User: What surface does this minibinder cover on its target, the large ribosomal subunit protein bL9 from an unclassified Candidatus Gracilibacteria?

Target sequence: MKKISIELLQDVAHMGRKGDIIEVSSAQARNSLIPKKIAIEVTPERLKKLEQDKKRAQDQARERLEKAFDIQKTLENQEFHFSLKGKNGKIFGGLGEHEIISAIDKKFHIHFEKRDIKLPNKTHIKTTGRHLVYIHITHDTIAKIFIEITIDEK

Starting binder: DEELARELARAVEERFRGIKPSPRYIFEFAAEFLMRRLRERLGEDIEEYELKYNAIQAAKKAFKEMGIKLSEVDIHMLAEEIAREMRREARRRQ

Structure prediction before any mutation:
């Protein structure tokens, strides 16, 4: 069955919002949506212009998001190892945001602030093992990293 | 998480059988589905950033299984729909 592009003239549940361009079967468009004035068929000229505008908007959005996306891909699932002084499974002083920020900067030359680092339980990490930490790169871009801590008892 | 992605993929395919709706509507449905399921699985007290992270990851996996690769703009739109659903949920709890 051939599909055609239509523009919605009103919000349609489970399909889209007014102004959206969607692909549907030719039968659905011509037998239902267009005759009921729910949608109109998009001319080839209008479709070409809309595709050009969409691409331009996507390119602009991509440029603005590219750094955040690249940082997310760089950091995602990265593991940072710390050997810290401690005894009986407990770390003296613990590991905070500053140590994590420094490790990221040293390895990747990417700079974060304390508020960007989301620690488990919102406190310094005081136990050995593998800990999950979230990094806020932007409002919409978050990376997950792992912090591995071992004790140097000497 | 992989099971959640498979559940979402099935739900999307069932809801939109035989049509290709606008990406925004698909993301709105996905956001609503994921918010409900993630709070059930991870608890009602889950932090907003953890919820958002897990929802985005599950959606990316679901769409990848459906043969759909999300652009950076698509991921941003999905994140906006998740944030919008979070605000709706917060208002309902007041």
């Amino acid at each position: 069955m051939k599909k055609i592009s239509i523009e919605l003239l009103q919000d349609v549940a489970h399909m889209g919002r007014k102004g959206d361009i969607i692909e549907v079967s030719s039968a659905q468009a011509r037998n239902s949506l267009i005759p009921k004035k729910i949608a109109i068929e998009v001319t080839p000229e209008r479709l070409k212009k809309l595709e050009q505008d969409k691409k331009r908007a996507q390119d602009q959005a991509r440029e603005r998001l590219e750094k955040a996306f690249d940082i997310q891909k760089t950091l995602e699932n990265q593991e940072f190892h710390f050997s810290l002084k401690g005894k009986n499974g407990k770390i003296f002083g613990g590991l905070g945001e500053h140590e994590i920020i420094s490790a990221i900067d040293k390895k990747f030359h990417i700079h974060f602030e304390k508020r960007d680092i989301k620690l488990p339980n919102k406190t310094h990490i005081k136990t050995t093992g593998r800990h999950l930490v979230y990094i806020h790169i932007t409002h919409d871009t978050i990376a997950k990293i792992f912090i591995e801590i071992t004790i140097d008892e000497k | 998480d992989e099971e959640l992605a498979r559940e979402l993929a099935r739900a999307v395919e069932e809801r939109f059988r035989g049509i290709k709706p606008s990406p925004r509507y698909i993301f709105e449905f996905a956001a609503e589905f994921l918010m409900r399921r993630l709070r059930e699985r991870l608890g009602e007290d889950i932090e907003e950033y953890e919820l958002k992270y897990n929802a985005i990851q599950a959606a990316k996996k679901a769409f990848k299984e459906m043969g759909i690769k999300l652009s950076e703009v698509d991921i941003h739109m999905l994140a906006e729909e998740i944030a919008r659903e979070m605000r709706r949920e917060a208002r309902r709890r007041q």

Advisor: The binder's third helix lies against target strands bearing Tyr134, His136 and Ile142, with Lys118 and Lys122 in loops nearby. Its fourth helix meets the target's Asp140 and a target helix bearing Arg62, Leu65 and Phe69. The front part of the binder reaches a separate patch around the target's His14 to Glu23. All structures and binding outcomes here are computed estimates, and none has been measured.

User: What does the binder mutation A79K do?

Advisor: Computed binding goes down. Ala79, in the binder's fourth helix, rests against the target's Asp140. Lysine might seem a natural partner for that acid, but the variant has no reliable pose, so a salt bridge cannot be assumed. The starting sequence remains the working design.

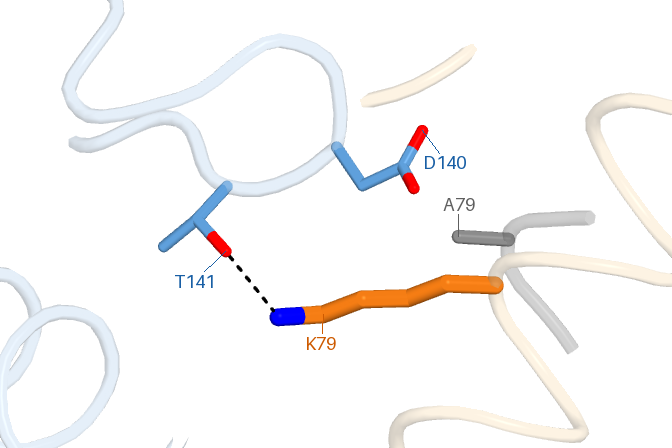
A79K beside the target's Asp140 and Thr141, with the old side chain gray, the new one orange and target residues blue. In every panel, a dashed line is a polar contact in that particular model; the text follows the consensus of the predictions, so the two can differ.

User: And Y49S, in the third helix?

Advisor: Predicted binding is essentially unchanged. The binder's Tyr49 lies against the target's Lys118, Tyr134 and His136. Serine still touches the first two and hydrogen bonds to His136, while the salt bridge from binder Glu47 to target Lys122 disappears. The new bond may offset what is lost, but serine is not adopted.

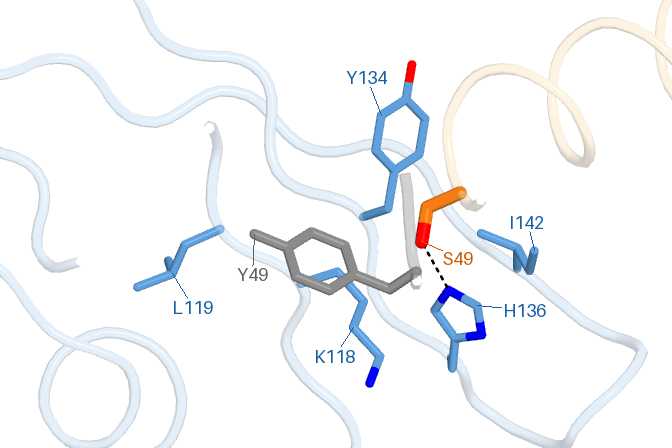
Y49S among the target's Lys118, Tyr134, His136 and Ile142.

User: What about A62V together with L70I?

Advisor: The pair is expected to hurt and is dropped. Neither the binder's Ala62, in the third helix, nor its Leu70, in a loop, has a steady target contact, and the variant cannot be placed with confidence. Beta-branched side chains might disturb the binder's own fold, but the contacts offer no explanation and neither mutation can be singled out.

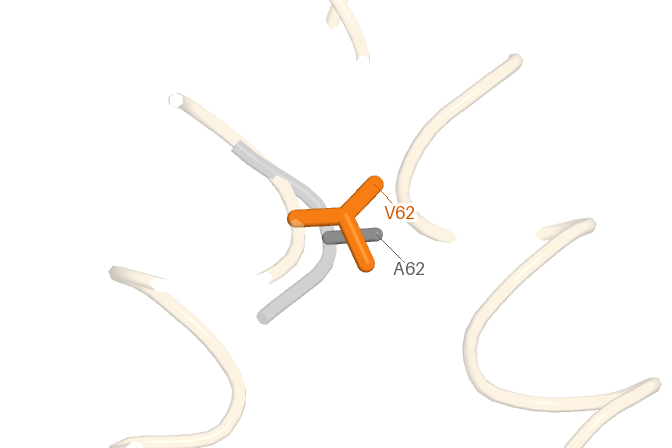
A62V laid onto the earlier design's pose, with no target residue near enough to draw.

User: How does E72M fare?

Advisor: Predicted affinity rises, and Met72 enters the working design. In the binder's fourth helix, Glu72 forms a salt bridge with the target's Arg62 and touches Phe69. Methionine trades that bridge for packing against the target's Leu65, Glu66 and Phe69, suggesting that this helical face suits a flexible nonpolar chain. The pose also shifts, and the binder's Arg15, Lys20 and Ser22 lose hydrogen bonds to the target's His14, Glu23 and Asp20, respectively.

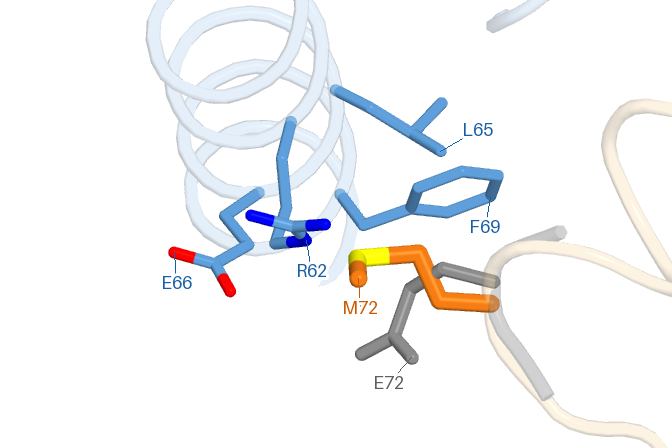
E72M beside the target's Arg62, Leu65, Glu66 and Phe69.

User: With Met72 in place, what does E50N do?

Advisor: Computed binding goes down sharply, so glutamate stays. Glu50, in the binder's third helix, leans on the target's Tyr134, whereas asparagine yields no dependable pose. It is shorter and less favorable in a helix, and either property could matter.

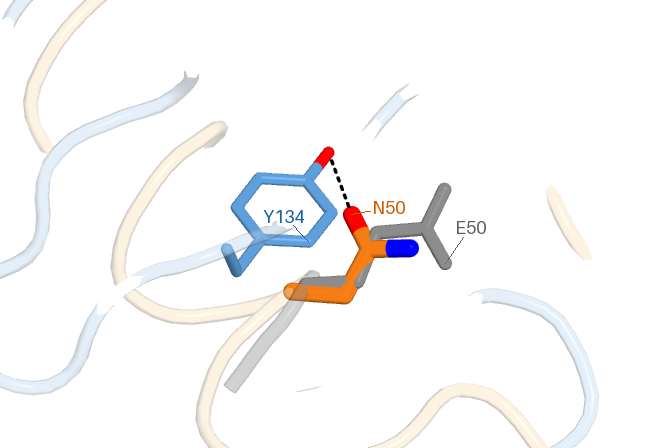
E50N next to the target's Tyr134.

User: What happens with Y53Q?

Advisor: Predicted binding is greatly reduced. Tyr53, also in the binder's third helix, hydrogen bonds to the target's Glu76 and packs against it as well as Tyr134, Ile142, Ala143 and Lys144. With glutamine, the placement becomes uncertain. An amide can form hydrogen bonds but probably cannot replace the broad surface of the ring, so tyrosine is retained.

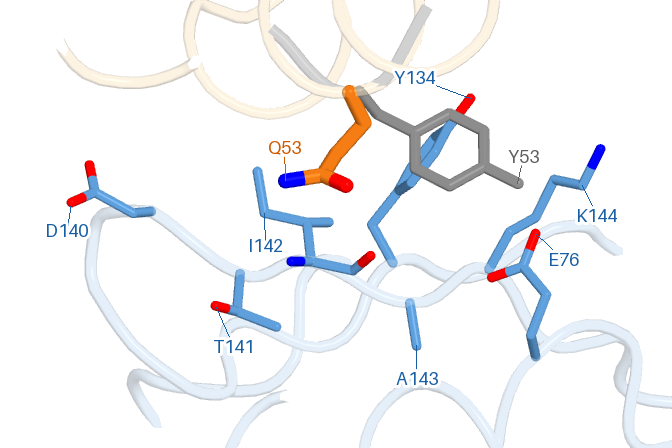
Y53Q laid onto the earlier design's pose, among target residues including Glu76, Tyr134, Ile142 and Lys144.

User: How about reversing a charge with E50R?

Advisor: Predicted affinity holds about level, and the working design stays as it is. Arginine lies against the target's Tyr134 just as glutamate does, although binder Glu47 loses its bridge to target Lys122. This suggests that the carbon stem of the side chain matters more here than the sign of its charge.

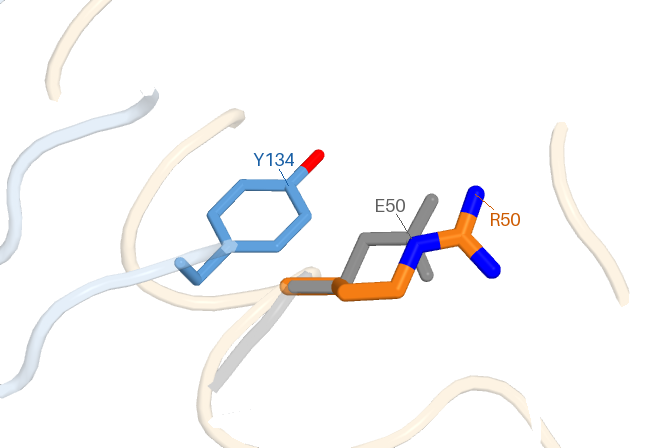
E50R next to the target's Tyr134.

User: And E47D combined with M72D?

Advisor: Together they are expected to hurt badly, and both are discarded. The binder's Glu47, in a loop, pairs with the target's Lys122, while Met72 covers the target's Leu65, Glu66 and Phe69. No convincing pose emerges for the variant. Asp47 may fall short of the lysine, and Asp72 would put an acid beside Glu66 and nonpolar side chains, but their effects cannot be separated.

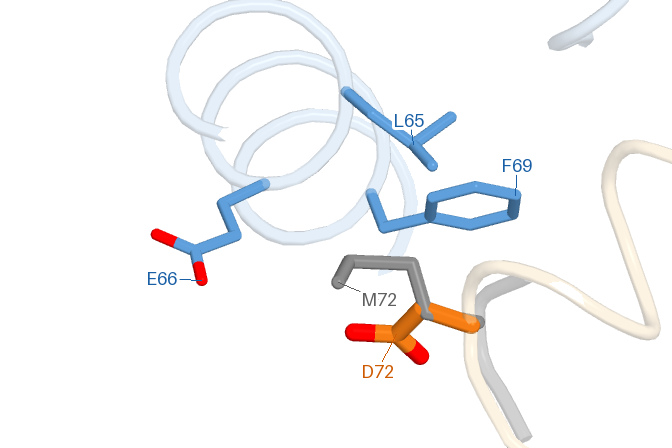
M72D laid onto the earlier design's pose, beside the target's Leu65, Glu66 and Phe69.

User: What does a larger ring do in Y49W?

Advisor: Predicted affinity falls, and the mutation is set aside. In the working design, Tyr49 contacts the target's Lys118 and Tyr134. The tryptophan variant has no trustworthy pose, so there are no new contacts to explain the decline.

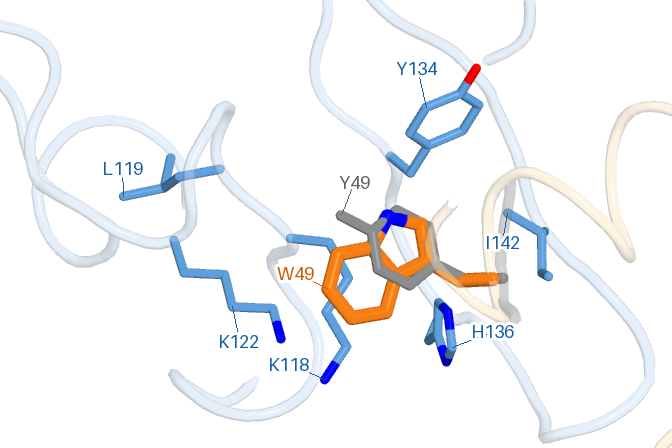
Y49W among target residues including Lys118, Tyr134, His136 and Ile142.

User: What comes of E80H, in the fourth helix?

Advisor: Predicted binding stays much the same. The binder's Glu80 sits near the target's Asp140, two negative charges close together. Histidine removes that pairing but only grazes the aspartate. Any repulsion therefore seems to cost little, and Glu80 remains.

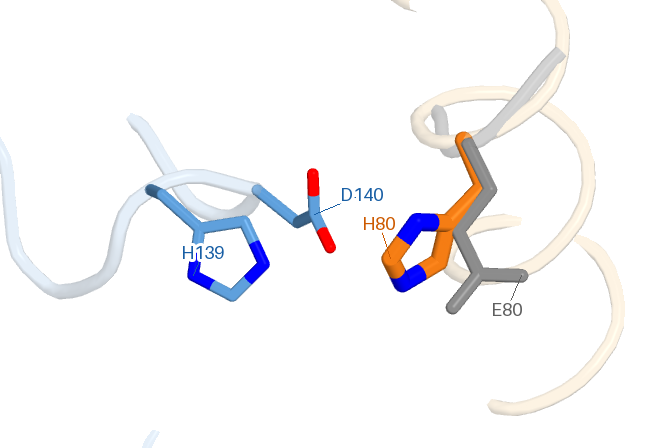
E80H near the target's His139 and Asp140.

User: And Y49H?

Advisor: This mutation reduces predicted binding and is not kept. Histidine offers a smaller, more polar ring in place of the tyrosine that lies on the target's Lys118 and Tyr134, and the pose becomes doubtful. Since serine is tolerated in the starting design, smaller size alone is an unlikely explanation.

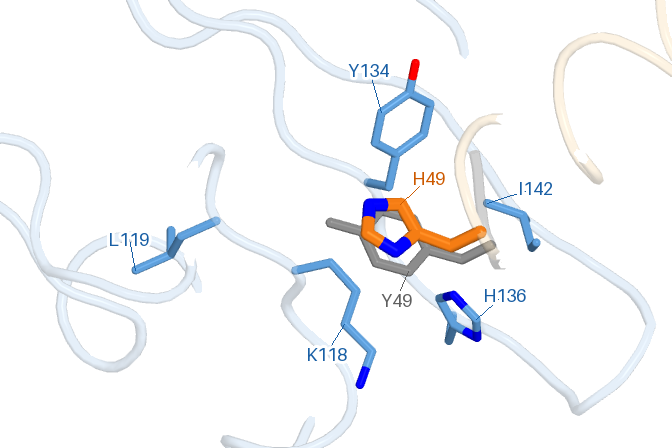
Y49H among the target's Lys118, Tyr134, His136 and Ile142.

User: What does E50W give?

Advisor: A steep fall in predicted affinity, so Glu50 stays. Its contact with the target's Tyr134 gives way to a complex that cannot be modelled reliably. Glutamate and arginine are both flexible, and a bulky, rigid indole may be harder to accommodate against that tyrosine.

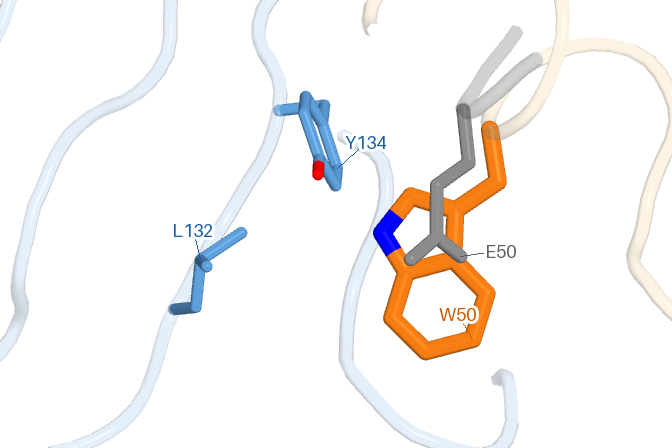
E50W laid onto the earlier design's pose, near the target's Leu132 and Tyr134.

User: What about M72D with A79F?

Advisor: Computed binding goes down, and neither is carried forward. The variant replaces the methionine on the target's Leu65, Glu66 and Phe69 and puts a large ring where alanine meets the target's Asp140. Its pose is unresolved. Both variants containing Asp72 lose ground, which casts suspicion on it, though each carries another mutation.

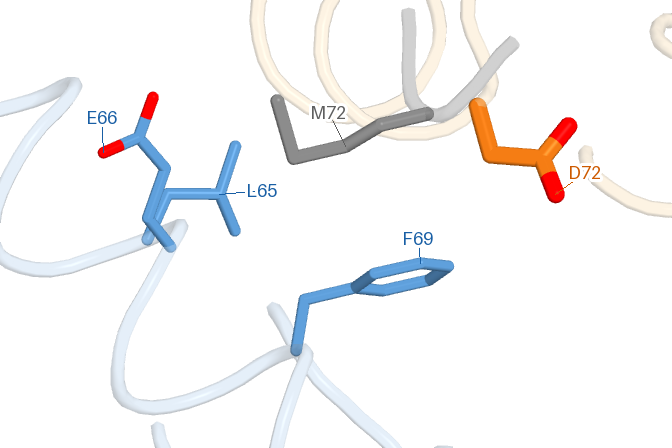
M72D beside the target's Leu65, Glu66 and Phe69.

User: How does Y49W behave when paired with M72V?

Advisor: Predicted binding is about unchanged, and so the working design is kept. Trp49 touches the target's Lys118 and Tyr134 and also reaches His136 and Ile142. Val72 keeps the target's Glu66 and Phe69 but misses Leu65. Binder Lys52 gains a salt bridge to target Asp140, while the binder's Glu50, Lys52 and Tyr53 lose packing against the target's Tyr134, Ile142 and Ala143, respectively. Since Y49W alone is expected to hurt, its effect seems to depend on the rest of the interface.

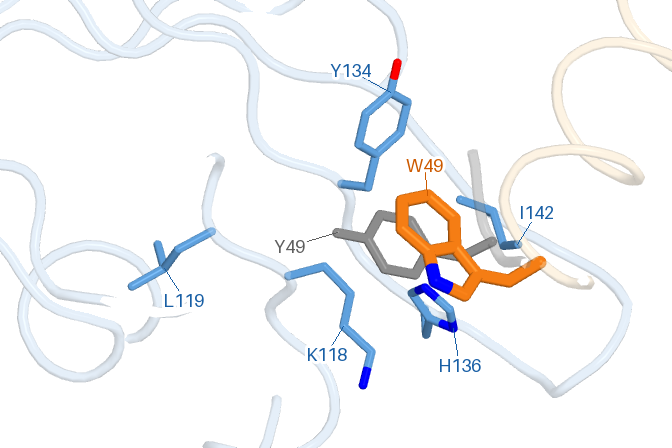
Y49W among the target's Lys118, Tyr134, His136 and Ile142.

User: What is the outcome for Y49D?

Advisor: Predicted binding is heavily reduced, and tyrosine stays. Aspartate could in principle pair with the target's Lys118, but no credible pose supports that. Replacing the ring that covers Lys118 and Tyr134 with a short charged group may carry a cost in shedding water that neutral serine largely avoids.

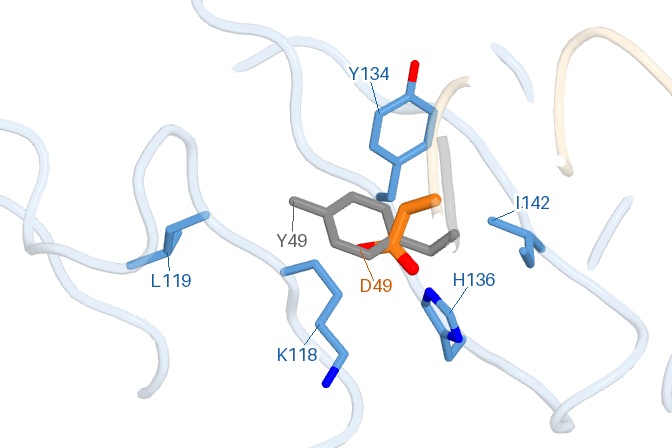
Y49D among the target's Lys118, Tyr134, His136 and Ile142.

User: And A79Q?

Advisor: Computed binding goes up a great deal, and Gln79 joins Met72 in the working design. Alanine only touches the target's Asp140. Glutamine keeps that contact, reaches the target's Phe69, and hydrogen bonds to the Asp140 backbone and to Thr141. Its neutral amide can both donate and accept hydrogen bonds, which may suit this loop better than lysine's charged tip. Nearby, binder Lys52 gains a salt bridge to Asp140, binder His76 loses its hydrogen bond to it, and binder Glu80 is no longer close to it.

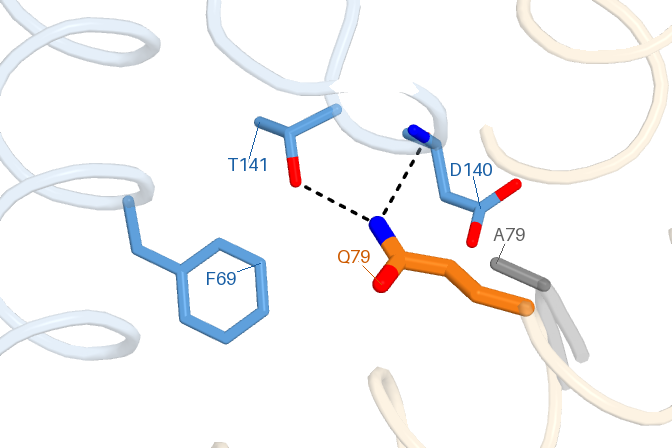
A79Q beside the target's Phe69, Asp140 and Thr141.

User: What happens with E50L and K52M together?

Advisor: Predicted binding is improved, and both are carried forward. Leu50 takes over the contact with the target's Tyr134. Lys52, in the binder's third helix, hydrogen bonds to the target's His139, bridges to Asp140 and touches Ile142. Methionine gives up the polar links and packs against Asp140 and Ile142, while binder Tyr49 loses a contact with target His136. Nonpolar cover for these strands plausibly outweighs the lost bonds, though the credit belongs to the pair.

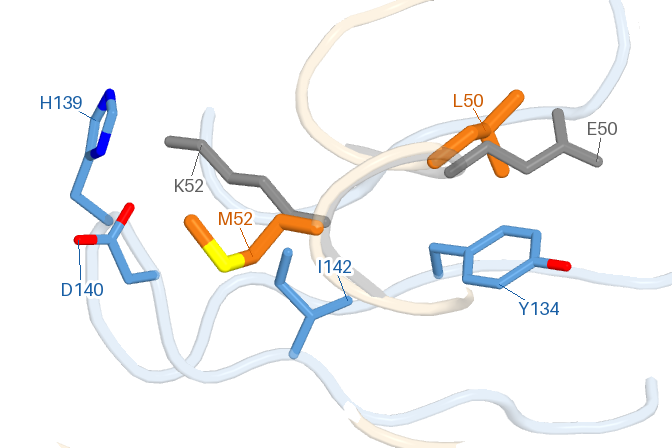
K52M and E50L near the target's Tyr134, His139, Asp140 and Ile142.

User: What does E80S do?

Advisor: Predicted affinity is roughly unchanged, and serine is not adopted. In this design, neither residue at binder position 80 makes a steady target contact, which fits a position outside the interface.

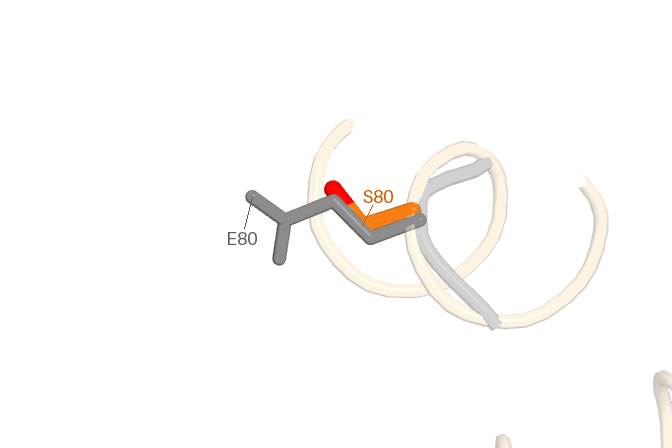
E80S, with no target residue near enough to draw.

User: Which design comes out best overall?

Advisor: The one carrying E50L, K52M, E72M and A79Q. Its predicted binding is greatly improved over the start, and its interface is modelled with confidence.

Final binder: DEELARELARAVEERFRGIKPSPRYIFEFAAEFLMRRLRERLGEDIEEYLLMYNAIQAAKKAFKEMGIKLSMVDIHMLQEEIAREMRREARRRQ

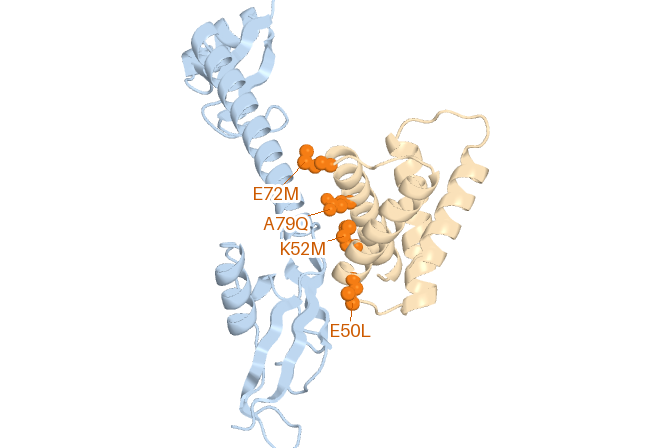
The whole final complex, with the target pale blue, the binder pale orange and side chains that differ from the start as orange spheres.

User: So what does this target want from a binder?

Advisor: The predictions favor an interface carried by the binder's third and fourth helices. On the third, they favor Tyr53, packed across the target's strands and hydrogen bonded to its Glu76, along with Leu50 and Met52, supported as a pair, over the target's Tyr134 and Ile142. Tyrosine suits binder position 49, though serine is tolerated in the starting design. Binder Glu47 pairs with target Lys122, but variants lacking that bridge can hold level.

On the fourth helix, they favor a flexible nonpolar chain, methionine, at position 72 against the target's Leu65 and Phe69, supported by the binder's Ile75 and His76. Position 79 does best with glutamine, whose neutral amide bonds to the target's Asp140 backbone and Thr141. Position 80 appears permissive.

The predictions argue against aspartate, histidine or, on its own, tryptophan at binder position 49, asparagine or tryptophan at 50, glutamine at 53 and lysine at 79. Aspartate at 72 and the A62V and L70I pair also look unfavorable, though that evidence comes only from combined mutations.